The target was a DUF5071 domain-containing protein from Gammaproteobacteria.

Target sequence: MEEAQTAAPQKAGICWIQEAQWPRLLDIAEDHDLLESTWEEWRAKTEEMIEVFATRQIFIDRVEVDVEELLAWCNEKGKPVNASSRAEYVTAKMMAQKALPSAD

Starting minibinder sequence: SYEIYLAISDDAKYIEIYTPEGREMIPLNKEEAIKYLRELKKKVSEENRRKIQELIDKIESGEFKSLEELAAAFVALLLKVFSEEAEQ

Folding the sequences together gives this model.
């Protein structure tokens, strides 16, 4: 790790969906067959992954994603809603949040 | 400063990475991770080549028992290598 914080992860995130939006995500996602049928299963799996990264000092932010905004963004980009486009949207959100001095 | 943004896909099968040099989406399975690391070795200092080879050897030996563990080790190495290469 170097002196100017250049070695620490600057922003690491994962798509975080609120429980109330889970049925809508399953309805619109191309990869709905691969997603957990319940939000609780998905949440537990996602939090386990965050903990695995934490053992290596990589702190993953839960980047809240609104499903309707995600769908609109994917449509604008000509992309289906799937795991890769959700990750792409997360990086876009994190970069936009840096431009605003928020507590991201 | 050198800034890195990354997102792990929620199925742990992909990493989206942004660096000042560009954006990449890297599929995370044993074969694709090794393929990526071998190409990265060609572009980095000898010191970082050794670090990359160590990870390749661990992946090939079956050290990682889950996709999540592989992903975490992979990301940790990339962040270290990208950071060090940017400072050379």
């Amino acid at each position: 790790m170097e002196e100017a914080q250049t070695a620490a992860p600057q922003k690491a995130g994962i798509c975080w969906i609120q429980e109330a939006q889970w049925p809508r995500l399953l309805d619109i996602a191309e990869d709905h067959d691969l997603l957990e049928s319940t939000w609780e299963e998905w949440r537990a799996k996602t939090e386990e992954m965050i903990e695995v990264f934490a053992t290596r000092q990589i702190f993953i932010d839960r980047v809240e994603v609104d499903v309707e905004e995600l769908l609109a963004w994917c449509n604008e980009k000509g992309k289906p809603v799937n795991a890769s486009s959700r990750a792409e949207y997360v990086t876009a959100k994190m970069m936009a949040q840096k431009a605003l001095p928020s507590a991201d | 400063s050198y800034e890195i943004y990354l997102a792990i896909s929620d199925d742990a099968k992909y990493i989206e990475i942004y660096t000042p040099e560009g954006r990449e989406m890297i599929p995370l399975n044993k074969e694709e991770a090794i393929k990526y690391l071998r190409e990265l070795k060609k572009k980095v200092s000898e010191e970082n080549r050794r670090k990359i080879q160590e990870l390749i050897d661990k992946i090939e030996s079956g050290e990682f028992k889950s996709l999540e563990e592989l992903a975490a080790a992979f990301v940790a190495l990339l962040l270290k290598v990208f950071s060090e290469e940017a400072e050379q």

All structures and effects on binding described here were computed, and none has been tested experimentally.

The first round combined D11P and A12I in a binder loop, where Asp11 grazed the target's Ala83 and Ala12 lay against its Met49. Predicted binding was essentially unchanged, so the starting design remained the running best. Pro11 reached the target's Leu34 and Ile12 stayed on Met49, suggesting that the loop had room for other shapes.

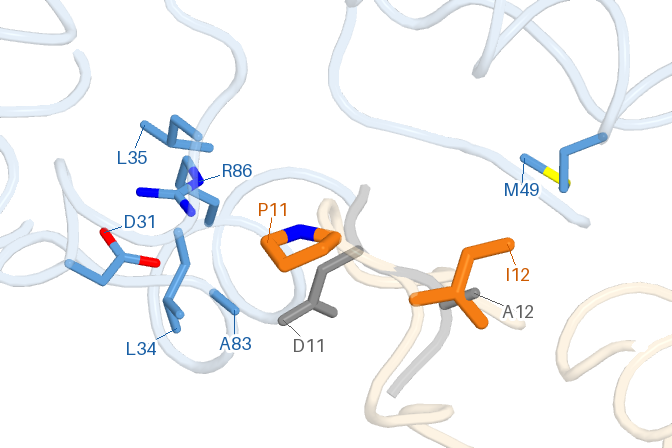
D11P and A12I near target Leu34, Met49 and Ala83, with old side chains gray, new ones orange and target residues blue. Dashes in these pictures mark polar contacts in a single prediction; the discussion ignores those that don't recur across predictions.

Round 2 made I4L, R23A, E68Y and E87N. Binder Ile4 hydrogen-bonded through its backbone to target Lys11, Arg23 formed a salt bridge with target Glu88, Glu68 touched target Met49 and Val52, and Glu87 had no lasting partner. The set was predicted to be harmless but was not kept. Leu4 preserved the backbone bond and Tyr68 added target Glu48. The lost salt bridge was perhaps dispensable, or offset.

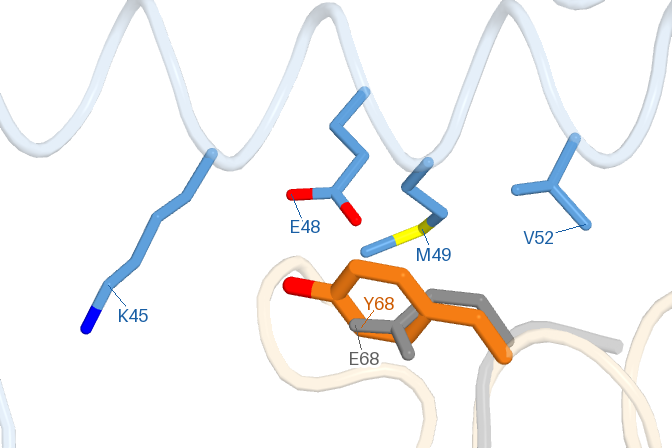
E68Y beside target Glu48, Met49 and Val52.

Round 3 introduced E3D, I8T, A71P and V75I. Binder Glu3 paired with target Lys98, while Ile8, Ala71 and Val75 surrounded target Phe53. The calculation strongly disfavored the variant, which was dropped. It could not be placed reliably on the target. Proline within a helix and polar threonine in a hydrophobic patch were both plausible causes.

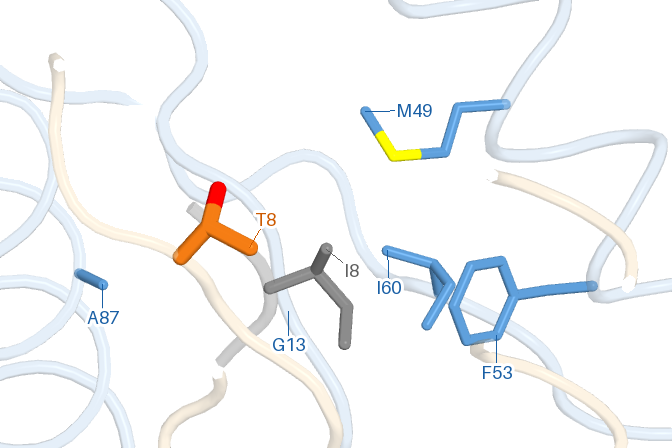
I8T laid onto the earlier design's pose, near target Gly13, Met49 and Phe53.

In round 4, A72L enlarged a binder helix residue resting on target Phe53. The substitution was predicted to be tolerated, without displacing the running best. Leu72 also reached target Arg56, but binder Glu68 and Ala71 lost their contacts, so the extra bulk apparently just redistributed the packing.

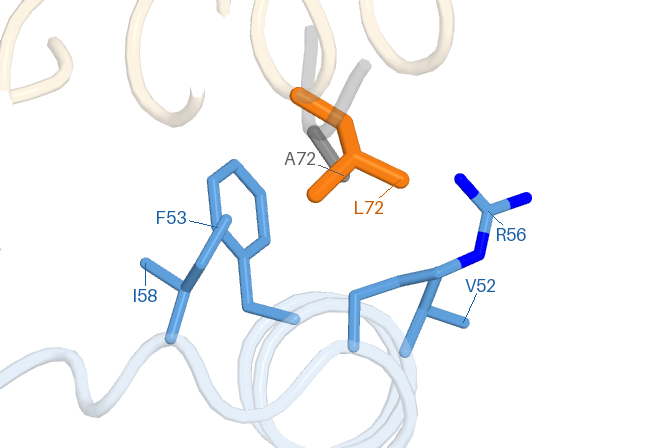
A72L with target Val52, Phe53 and Arg56.

Round 5 tested E3R, Y5E, A7S and A71S. Besides the Glu3 and Ala71 contacts, this involved the binder's first strand, where Tyr5 lay across target Lys11, Met94, Met95 and Lys98, and Ala7 touched target Ala87 and Val90. The variant was predicted to bind much more weakly and was discarded. Ser7 hydrogen-bonded to target Thr91 and Glu5 paired with Lys98, but the ring's packing vanished and Arg3 brought a like charge near that lysine. Polar contacts probably could not replace the buried surface.

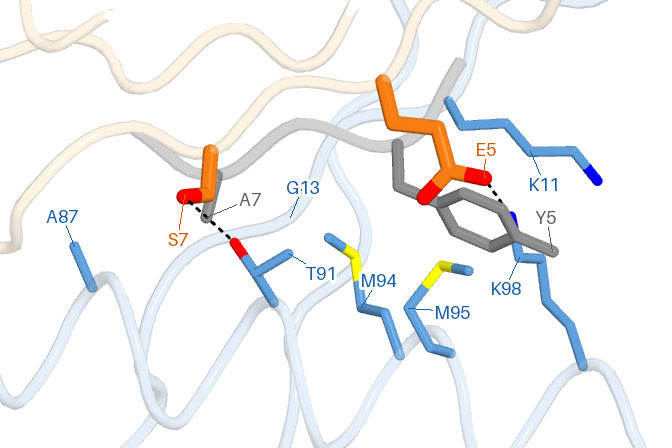
Y5E and A7S among target Ala87, Thr91, Met94, Met95 and Lys98.

Round 6 made only S83R, late in the binder's third helix, where the serine brushed target Thr6 and Ala7. Predicted binding improved, and this became the running best. Arg83 packed against the target's Ala7, so its longer side chain likely helped by reaching the target's N-terminal segment.

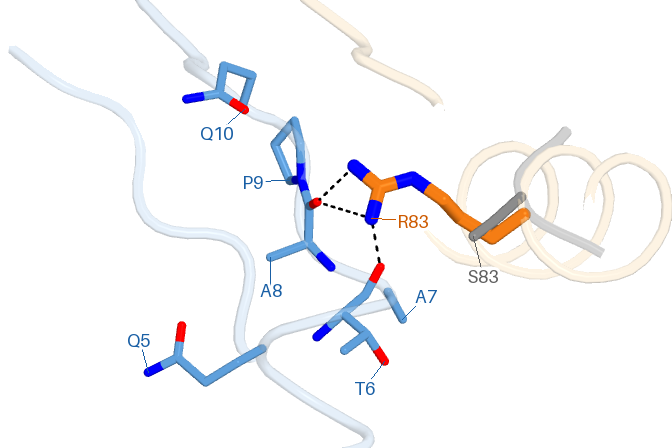
S83R alongside target Thr6, Ala7 and Gln10.

Round 7 paired Y5D with E16R. Binder Tyr5 covered target Met94 and Met95, and Glu16, on the second strand, hydrogen-bonded to target Thr91 and the Glu88 backbone. The pair was predicted to be very damaging and was rejected. Asp5 and Arg16 formed salt bridges with target Lys98 and Glu88, respectively, yet the methionines were again uncovered, which may have outweighed the matched charges.

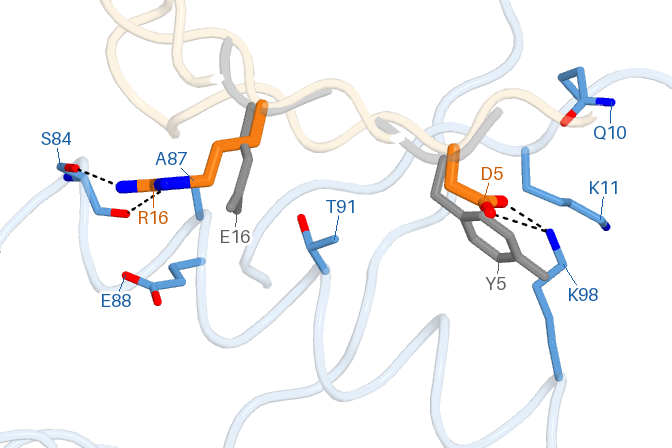
Y5D and E16R near target Glu88, Thr91 and Lys98.

In round 8, A7S and E16I replaced the binder alanine on target Ala87 and Val90 and the glutamate bonded to target Thr91. Predicted binding stayed about level, and the running best stood. Ser7 retained the packing and bonded to Thr91 and the Ala87 backbone, possibly compensating for Ile16, which could only lean on target Ala87 and Glu88.

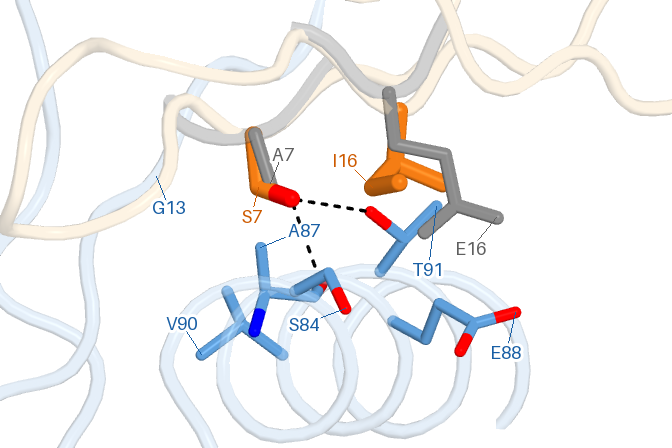
A7S and E16I facing target Ala87, Glu88, Val90 and Thr91.

Round 9 brought Y5K, L6Q, Y14R and E16F. Binder Tyr5 and Glu16 had the contacts just described, Leu6 made backbone bonds to target Lys11 and Gly13, and Tyr14 rested on target Ser84. Predicted binding was sharply reduced, and none was retained. The binder shifted, Lys5 found no stable partner, Arg14 scarcely reached the target and Gln6 lost the Lys11 bond. Weakened pairing with the target's strand may have contributed.

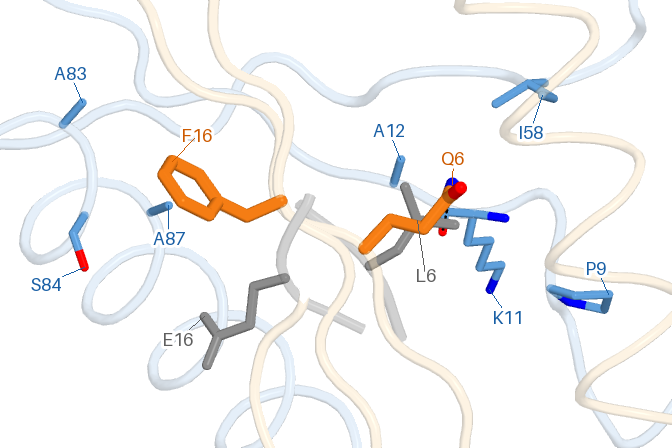
L6Q and E16F with target Lys11, Ala12, Ser84 and Ala87.

Round 10 combined I4M, A71S, A72L and V75A. Binder Ile4 made backbone bonds to target Gln10 and Lys11, the other positions touched target Phe53, and Val75 also met target Ile58. The combination was predicted to be very harmful and was abandoned. Ser71 nearly left Phe53 and Ala75 lost Ile58, although Leu72 gained target Met49. Reshaping these helix positions together may have spoiled the fit, but no single cause stood out.

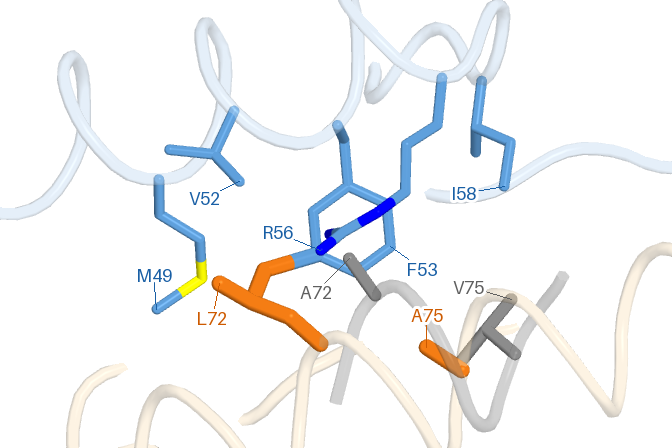
A72L and V75A around target Met49, Phe53 and Ile58.

Round 11 tried A7Q and E16V, at the binder positions facing target Ala87, Val90 and Thr91. The variant was predicted to bind far more weakly, leaving the running best in place. Gln7 made hydrogen bonds like those of Ser7, but Val16 hardly touched the target, and binder Ser9, Ala12 and Tyr14 lost their packing. Glutamine may have been too large, wedging the surfaces apart.

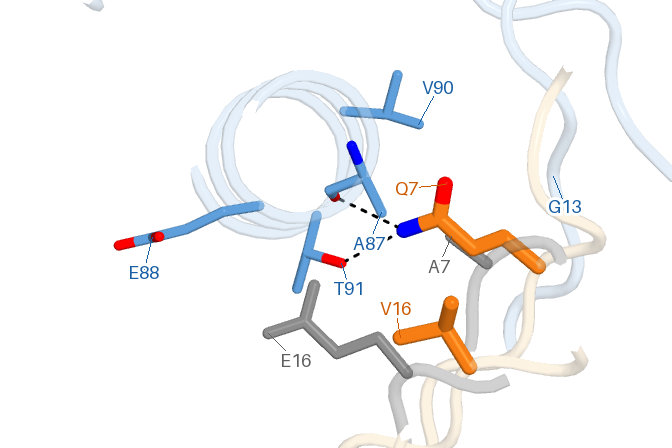
A7Q and E16V near target Gly13, Ala87, Val90 and Thr91.

Round 12 made Y5F, I8M, A12Y and A71S. Binder Tyr5 lay on target Met94 and Met95, while Ile8, Ala12 and Ala71 lined the patch around target Met49 and Phe53. Predicted binding barely moved, and the set was not adopted. Phe5 kept most of the tyrosine's packing, suggesting that the ring mattered more than the hydroxyl. Met8 and Ser71 preserved their contacts, and Tyr12 added hydrogen bonds to target Trp42 and Thr46.

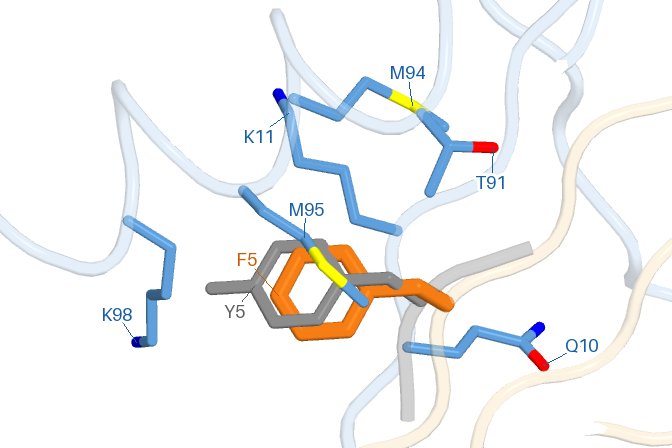
Y5F against target Lys11, Met94, Met95 and Lys98.

Round 13 introduced I4T, L6Y, S9D and Y14F. Binder Ile4 and Leu6 paired with the target backbone from Gln10 to Gly13, while Ser9 and Tyr14 touched target Ala83 and Ser84, respectively. The set was heavily disfavored by the calculation and went no further. Phe14 gained packing, but Thr4 lost the Gln10 bond, Tyr6 lost target Pro9 and Asp9 made only glancing contact. A charge beside nonpolar target Ile14 and Met49 may have been costly.

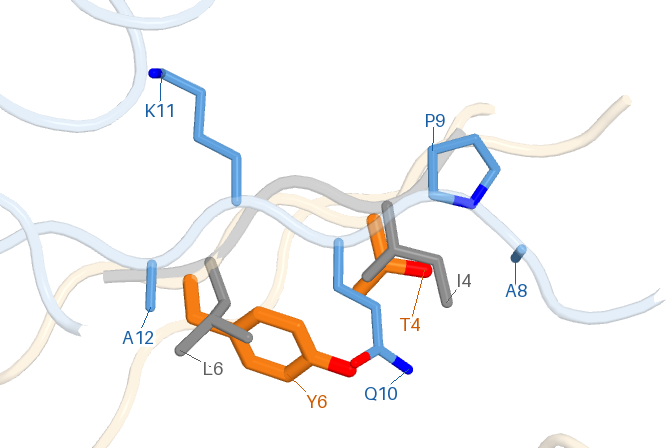
L6Y and I4T along target Pro9, Gln10, Lys11 and Ala12.

In round 14, I8V and E16S shortened binder Ile8, which touched target Ile14, Met49 and Phe53, and Glu16, which bonded to target Thr91. The calculation favored the pair, making it the running best. Val8 kept the isoleucine's contacts, and Ser16 packed on target Ala87 while still bonding to Thr91. Smaller side chains may have seated better, and serine removed a negative charge beside target Glu88, though neither substitution was tested alone.

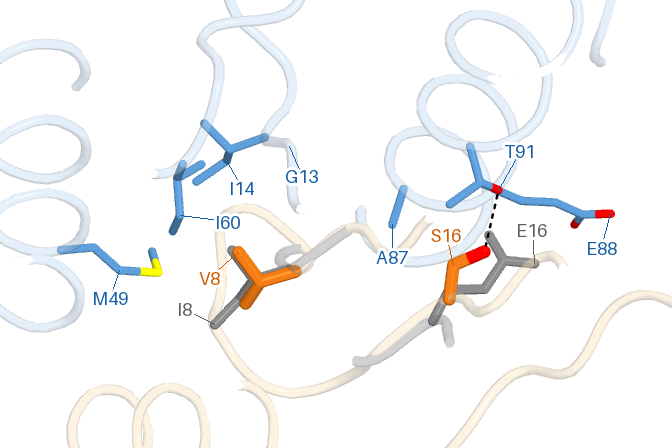
I8V and E16S with target Ile14, Met49, Ala87, Glu88 and Thr91.

Round 15 tested M25I, K51R, V75A and E87S. Binder Met25, on the third strand, touched target Ser84 and Glu88, Val75 touched target Phe53, and Lys51 and Glu87 had no persistent contacts. The set was predicted to be advantageous and was carried forward. Ile25 and Ala75 kept the same partners and nothing new formed, so the contacts did not explain the gain. Evidently V75A, also present in round 10, was not harmful in every context.

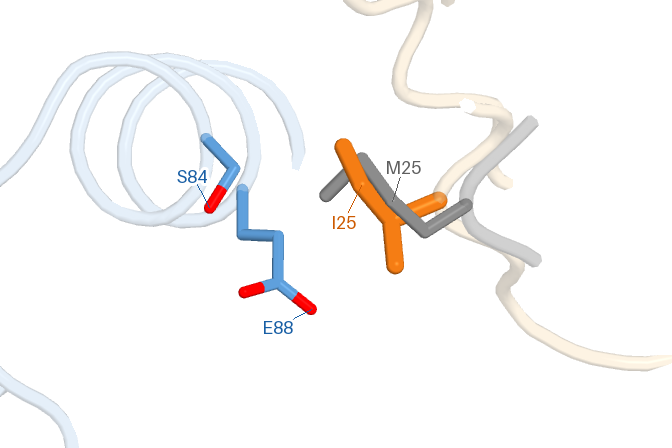
M25I next to target Ser84 and Glu88.

Round 16 made D57N in the binder's second helix, where the aspartate had no regular target contact. Predicted binding was effectively unchanged, and the substitution was not kept. Asn57 also stayed clear of the target, which probably explained the indifference.

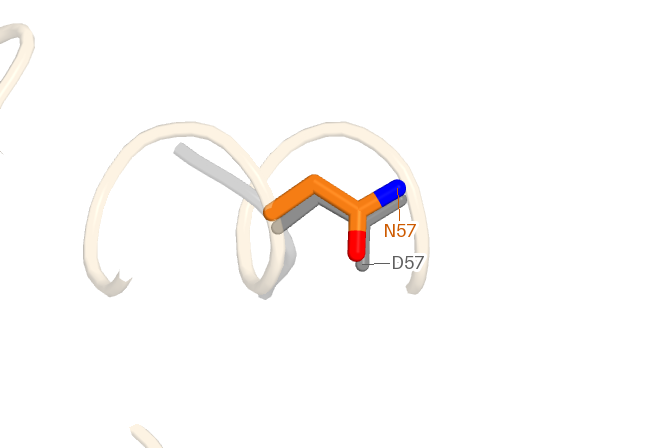
D57N, with no target residue close enough to be drawn.

Round 17 paired D10I with Y14H. Binder Asp10 formed a salt bridge with target Arg86, and Tyr14 lay on target Ala83 and Ser84. Predicted binding fell steeply, and the pair was rejected. Ile10 packed among target Cys15, Trp22, Leu35 and Trp42, but the salt bridge disappeared and His14 lost Ser84. The added hydrophobic contact apparently could not repay those losses.

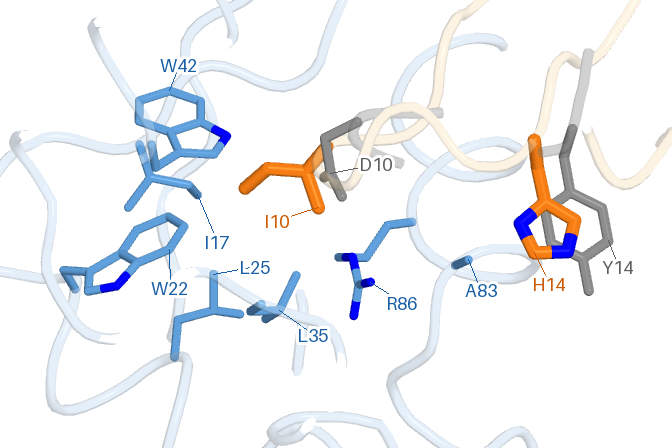
D10I and Y14H near target Trp22, Leu35, Trp42, Ala83 and Arg86.

The best design overall came from round 15 and carried I8V, E16S, M25I, K51R, V75A, S83R and E87S. It was predicted to bind far more tightly than the start, with a confidently modeled interface.

Final sequence: SYEIYLAVSDDAKYISIYTPEGREIIPLNKEEAIKYLRELKKKVSEENRRRIQELIDKIESGEFKSLEELAAAFAALLLKVFREEASQ

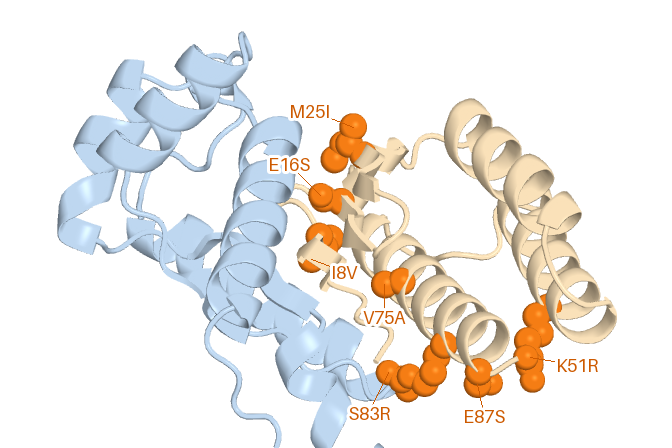
The whole final complex, with the target pale blue, the binder pale orange and side chains differing from the start as orange spheres.

Taken together, the predictions favored a binder strand whose backbone at positions 6 and 8 paired with target Lys11 and Gly13. It was best served by an aromatic ring at position 5 over target Met94 and Met95, a small residue at 7 against target Ala87 and Val90, and a hydrophobic one at 8 on target Ile14, Met49 and Phe53. Small helix residues at binder positions 71, 72 and 75 sufficed around Phe53. The favored design also had Asp10 opposite target Arg86, Tyr14 on target Ala83 and Ser84, and a short hydrogen-bonding serine at 16 for target Thr91. Arginine was favored at binder position 83, although its contact did not persist in the final model.

The calculation argued against charge at binder position 5, bulk at 7, proline in the contacting helix, and replacing Leu6, Asp10 or Tyr14. These warnings all came from combined substitutions, so individual blame remained uncertain.